Designing a minibinder against a tail assembly chaperone

The starting design is a 70-residue minibinder that lays two helices and their connecting loop against a largely helical surface of its target, a tail assembly chaperone. All structures and binding changes here are computed, not measured in the lab.

Target sequence: MSAIDKIKDHYNALDNATPKVVEEWGLTIYKQPINLEKKGRLFKKMEIDAIEGLAYVLIELALDEQGKNLFTLEHKMHLMKKADPDLVSEVATWLMQTPSKKDIKKK

Starting binder: SSENYSEEEREAIIKYIIRLAKKNKRLFEERFPGYEDSVEKFISESFRTFLKLVFPDDIVDEAIELLKKQ

The binder's first helix follows the target from Met46 to Ile51, the loop meets target Pro85 and Asp86, and the second helix lies against target residues including Phe43, Leu54, Thr93 and Met96. Each variant is compared with the parent sequence, the best design so far.

1. Binder Ser38 hydrogen-bonds to target Asp86. With alanine in its place, does the variant bind more or less avidly? Much less avidly, the prediction says. Alanine hardly reaches Asp86, and losing the hydroxyl probably deprives that carboxylate of a partner.

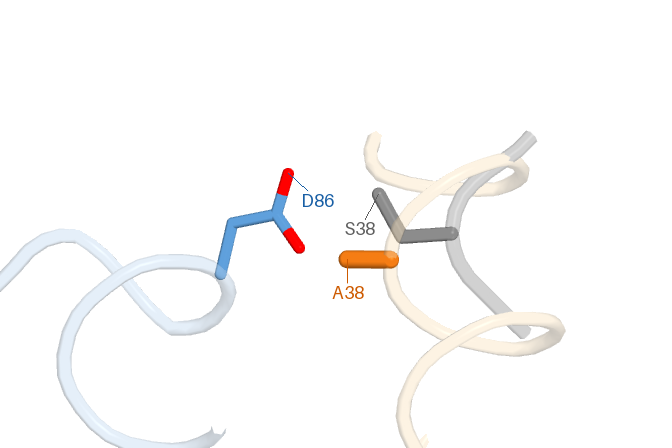
Alanine in place of Ser38 near target Asp86, with the old side chain gray, the new one orange and target residues blue. In every panel, a dashed line is a polar contact in that particular model; the discussion ignores those that don't recur across predictions.

2. Binder Leu51 rests against target Met46. Is tyrosine in its place better or worse for binding? Worse; predicted binding drops. Tyrosine touches both Met46 and target Phe43, but binder Phe55 loses Phe43, so the larger ring may simply displace a neighbor.

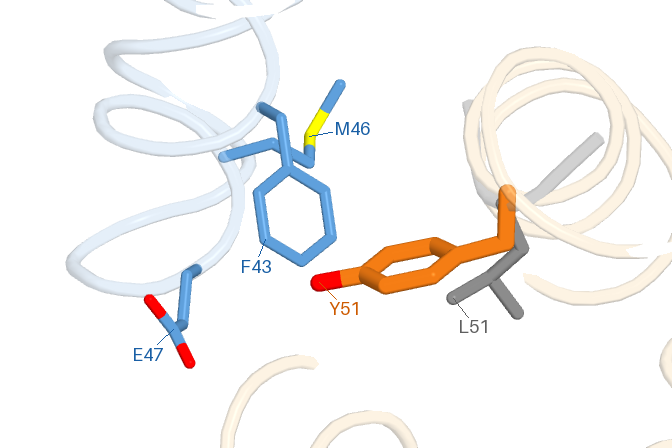
Tyrosine in place of Leu51, with target Phe43, Met46 and Glu47.

3. Binder Phe50 contacts target Leu42, Met46, Gly53, Leu54, Val57 and Met96, while binder Leu51 touches Met46. Do methionine in place of Phe50 and valine in place of Leu51 strengthen binding? Yes, the pair is predicted to bind more strongly and becomes the parent sequence. Methionine keeps all those partners except Leu42 and Val57, and valine still meets Met46. Slimmer hydrophobic side chains may seat more easily, though neither mutation can be credited alone.

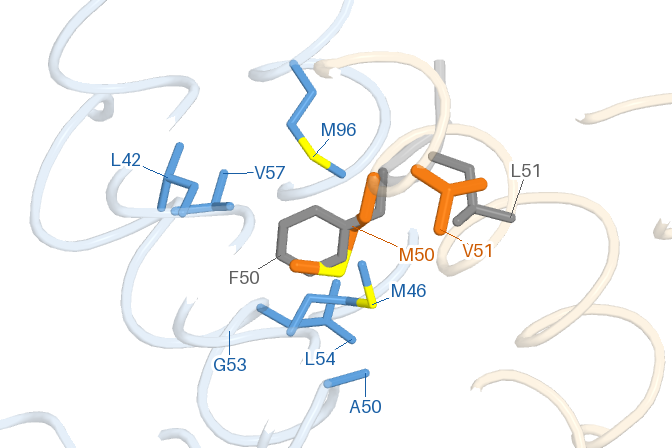
Methionine in place of Phe50 and valine in place of Leu51, with target residues including Met46, Leu54 and Met96.

4. Binder Phe28 leans on target Ile51. Should isoleucine in its place go into affinity maturation? No; it seems to undermine predicted binding severely. Isoleucine still touches Ile51, but elsewhere the binder loses contacts with target Phe43, Met46 and Asp86 while gaining others. The ring may help set the angle at which the binder sits.

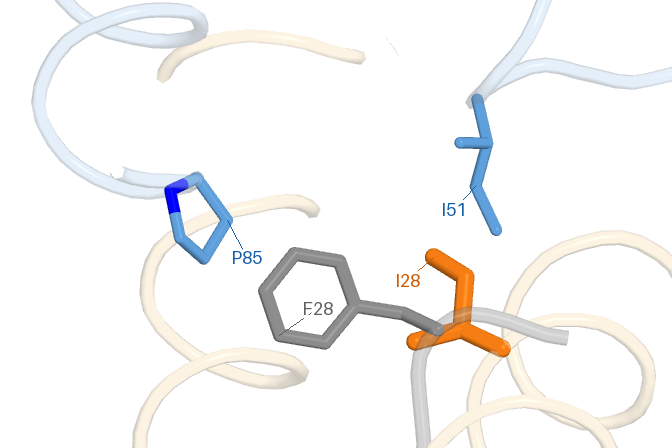
Isoleucine in place of Phe28, with target Ile51 and Pro85.

5. Binder Leu20 lies against target Met46 and Glu47. Suppose alanine takes its place: what happens to binding? It is expected to weaken. Alanine makes no lasting contact, and binder Lys23 loses its hydrogen bond to the target's Glu47 backbone. A methyl group is probably too short to support this stretch.

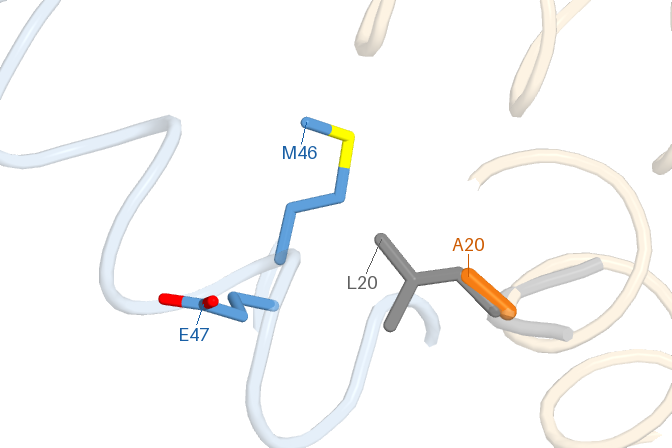
Alanine in place of Leu20, with target Met46 and Glu47.

6. Binder Ser38 still hydrogen-bonds to target Asp86. Is histidine in its place worth keeping? No, modelled binding declines sharply. Histidine also hydrogen-bonds to Asp86 and presses against it, so that bond alone is not enough. Taken with the alanine result, this suggests the site needs something both polar and small.

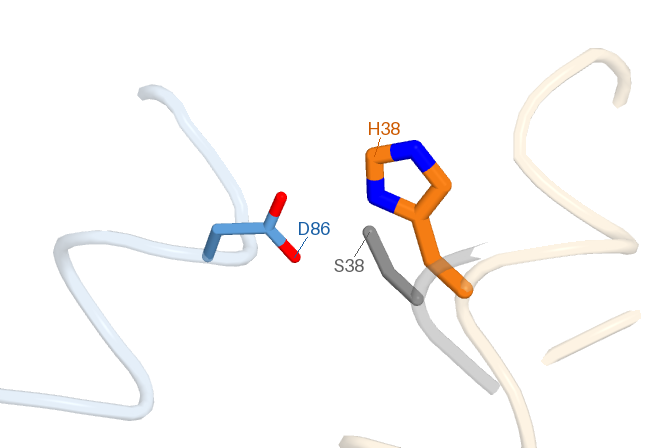
Histidine in place of Ser38, with target Asp86.

7. Binder Ser46 touches target Leu54 and hydrogen-bonds to target Thr93 and the Ser89 backbone. Does threonine in its place bind more or less avidly? More avidly, by prediction, and this variant becomes the parent sequence. Threonine keeps the Leu54 contact and the Thr93 bond, and now nestles against Ser89 without bonding to its backbone. Its extra methyl group likely fills space while the hydroxyl stays useful.

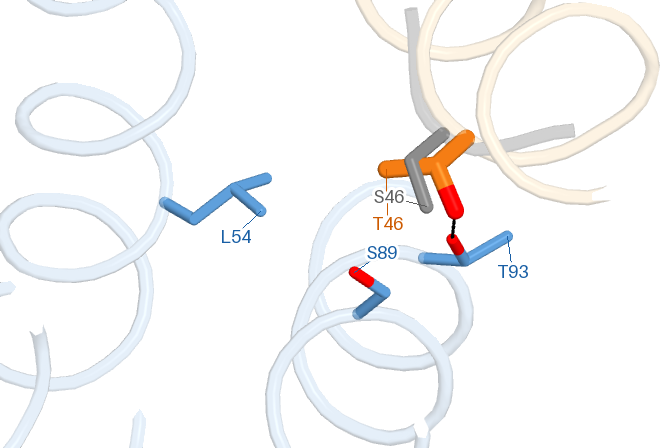
Threonine in place of Ser46, with target Leu54, Ser89 and Thr93.

8. Binder Tyr35 covers target Pro85 and Asp86, and binder Thr46 meets target Leu54, Ser89 and Thr93. Is the variant with leucine in place of Tyr35 and asparagine in place of Thr46 better or worse? Predicted binding is far worse. The binder cannot be placed reliably, so there are no contacts to interpret and neither mutation can be singled out.

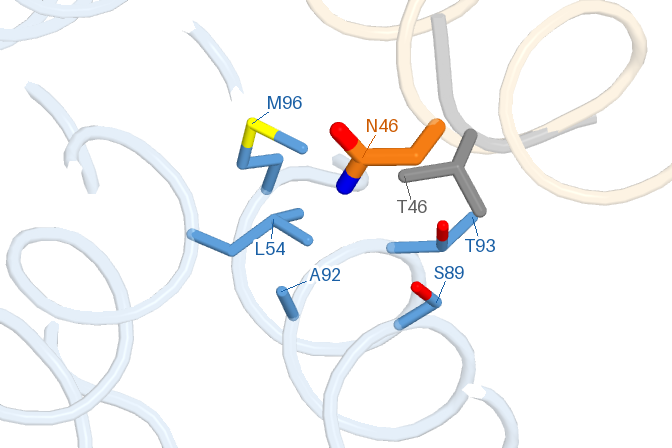
Asparagine in place of Thr46, with target residues including Leu54, Ser89 and Thr93.

9. Binder Tyr35 sits over target Pro85 and Asp86. Is arginine in its place predicted to bind more strongly? No, it appears to bind more weakly. Arginine keeps Pro85 and forms salt bridges with target Asp84 and Asp86. Exposed salt bridges often yield little because water competes for the charges, and these may not compensate for an aromatic ring against proline.

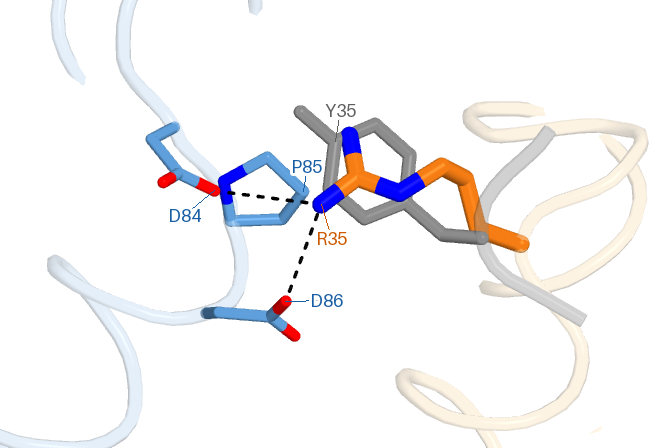
Arginine in place of Tyr35, with target Asp84, Pro85 and Asp86.

10. Binder Phe32 and Phe42 both touch target Ile51, and Phe32 also meets target Pro85. Should leucine in place of Phe32 and lysine in place of Phe42 go forward? No; the pair greatly undermines modelled binding, and no dependable arrangement emerges. Removing both rings and adding a charge could disrupt this hydrophobic cluster, but the two effects cannot be separated.

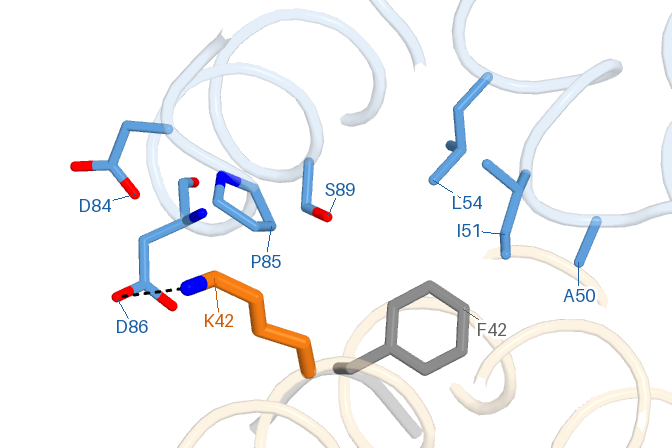
Lysine in place of Phe42, with target residues including Ile51, Leu54 and Pro85.

11. Binder Phe28 now contacts target Ile51 and Pro85. What happens with valine in its place? Binding is expected to weaken greatly. Valine has no stable hold on the target, and binder Asn24 loses its bond to the target's Ala50 backbone. Like isoleucine, this branched side chain seems a poor substitute for a broad ring.

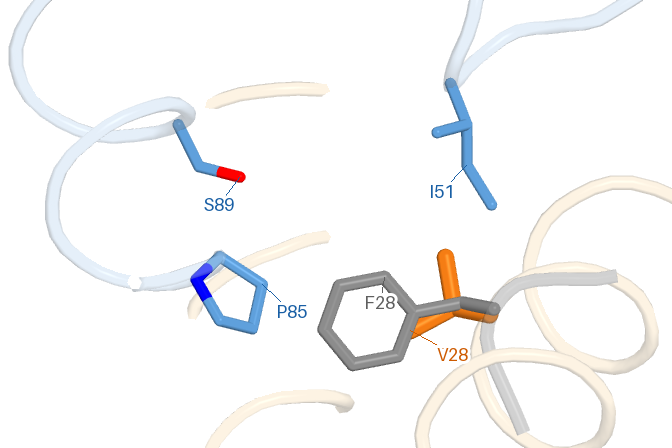
Valine in place of Phe28, with target Ile51, Pro85 and Ser89.

12. Binder Leu20 now touches target Phe43 and Glu47, and binder Leu27 touches target Asp49 and Ile51. Is glutamine in place of both worth adopting? Not especially; predicted binding barely changes, and the parent sequence stays. Gln20 hydrogen-bonds to the target backbone at Glu47, and Gln27 at Ile48 and Ala50. Binder Lys23 and Asn24 lose their bonds to Ile48 and Ala50, so gains and losses may cancel.

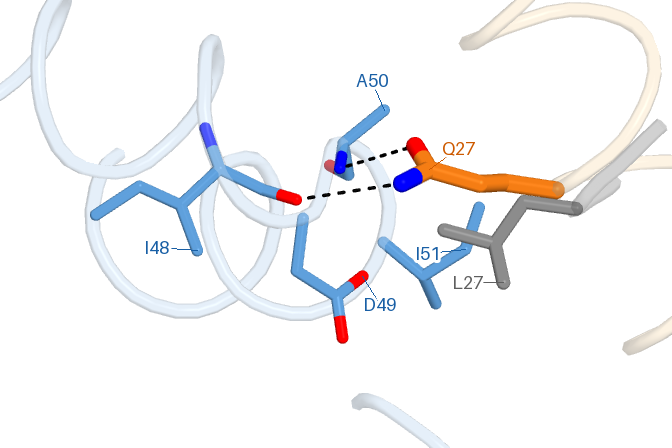
Glutamine in place of Leu27, with target Ile48, Asp49, Ala50 and Ile51.

13. Binder Leu27, in the first helix, lies against target Asp49 and Ile51. Does proline in its place bind more or less avidly? Far less avidly, according to the prediction. Proline only grazes Ile51, and binder Lys23 loses its bond to target Ile48. Lacking a backbone amide hydrogen, proline probably distorts the helix too.

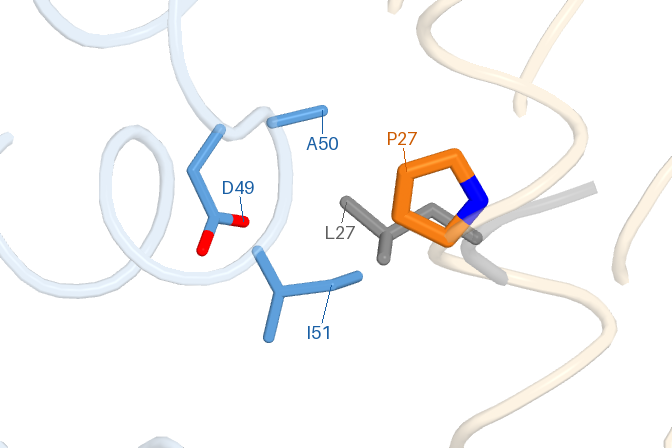
Proline in place of Leu27, with target Asp49, Ala50 and Ile51.

14. Binder Lys23 hydrogen-bonds to the target backbone at Glu47 and Ile48. Is arginine in its place better or worse? Neither; predicted binding is about the same, so lysine stays. Arginine makes the same bonds, suggesting that either long, positive side chain can serve these carbonyls.

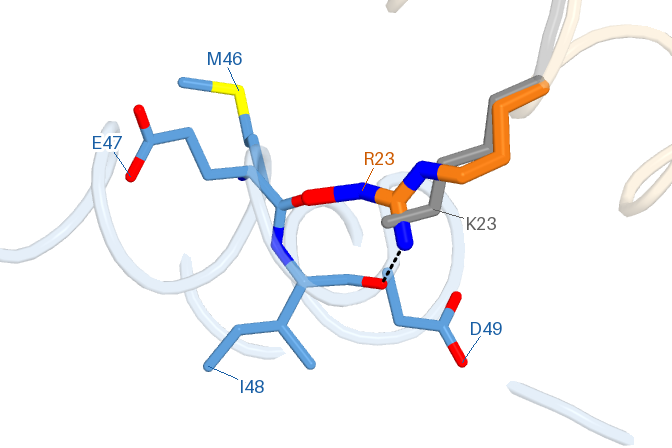
Arginine in place of Lys23, with target residues Met46 through Asp49.

15. Binder Leu27 contacts target Asp49 and Ile51, and binder Phe42 also meets Ile51. Do histidine in place of Leu27 and leucine in place of Phe42 strengthen binding? No, predicted binding is much weaker, and the binder's position becomes uncertain. Both variants that replace Phe42 end this way, hinting that its ring matters, but each carries a second mutation.

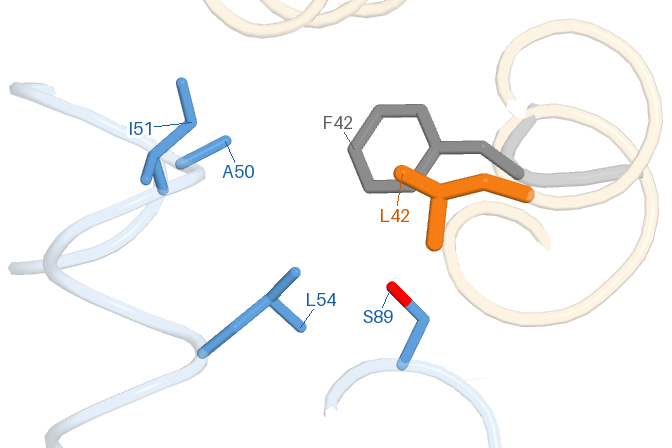
Leucine in place of Phe42, with target Ala50, Ile51, Leu54 and Ser89.

16. Binder Arg31 forms a salt bridge with target Asp49. Should isoleucine in its place go into affinity maturation? No; it is predicted to undermine binding badly. Isoleucine touches target Ile51 but cannot pair with Asp49, and that charge pairing is apparently worth more than added hydrophobic contact.

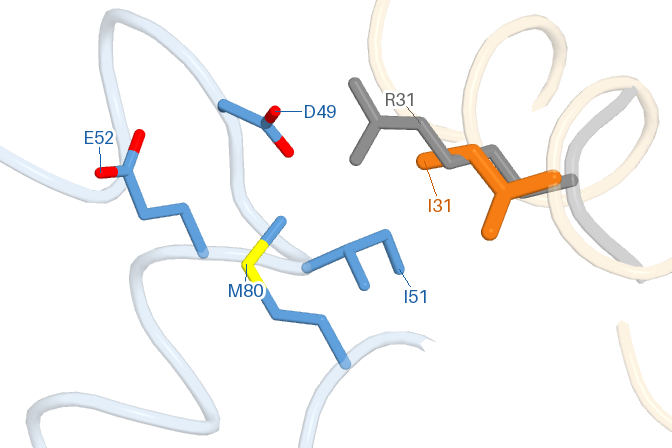
Isoleucine in place of Arg31, with target Asp49, Ile51, Glu52 and Met80.

17. Binder Leu53 rests against target Lys39 and Met96. Suppose aspartate takes its place: what happens? Modelled binding weakens greatly. Aspartate forms a salt bridge with Lys39 but gives up Met96. Its charge probably sits poorly beside the hydrophobic patch that leucine covers.

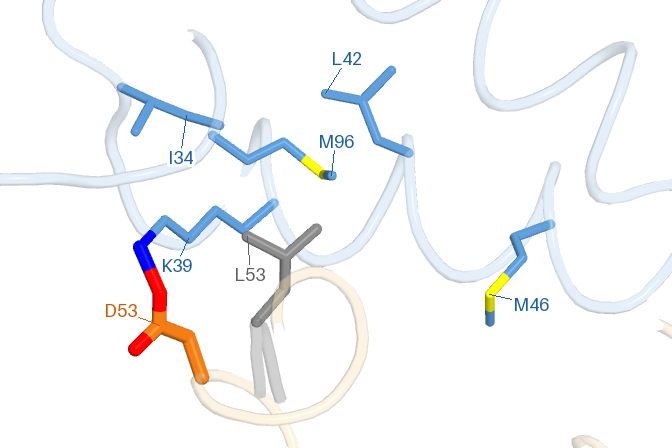
Aspartate in place of Leu53, with target residues including Lys39, Leu42 and Met96.

The best design overall is variant 7, with threonine in place of Ser46, methionine in place of Phe50 and valine in place of Leu51. Its interface is modelled with confidence, and it is predicted to bind better than the starting design.

Final binder: SSENYSEEEREAIIKYIIRLAKKNKRLFEERFPGYEDSVEKFISETFRTMVKLVFPDDIVDEAIELLKKQ

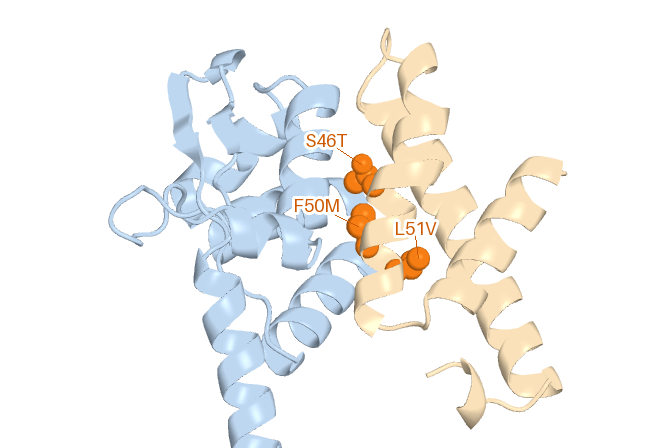
The final complex, with the target pale blue, the binder pale orange and the side chains that differ from the start as orange spheres.

The predictions favor aromatic cover for target Ile51 and Pro85, clearly from binder Phe28 and Tyr35 and more tentatively from Phe32 and Phe42. Along the binder's second helix they favor moderate hydrophobic side chains: Met50 and Val51 as a pair, facing target Met46, Leu54 and Phe43, and Leu53 against target Met96.

The favored polar contacts are specific: binder Arg31 with target Asp49, a small hydroxyl at binder position 38 for target Asp86, and binder Thr46 for target Thr93. Lysine or arginine suits binder position 23, and positions 20 and 27 accept leucines or a pair of glutamines.

The predictions argue against alanine at binder position 20, bulk at 38 or 51, proline in the first helix, and trading the ring at 35 or the leucine at 53 for a charge, even when a new salt bridge forms.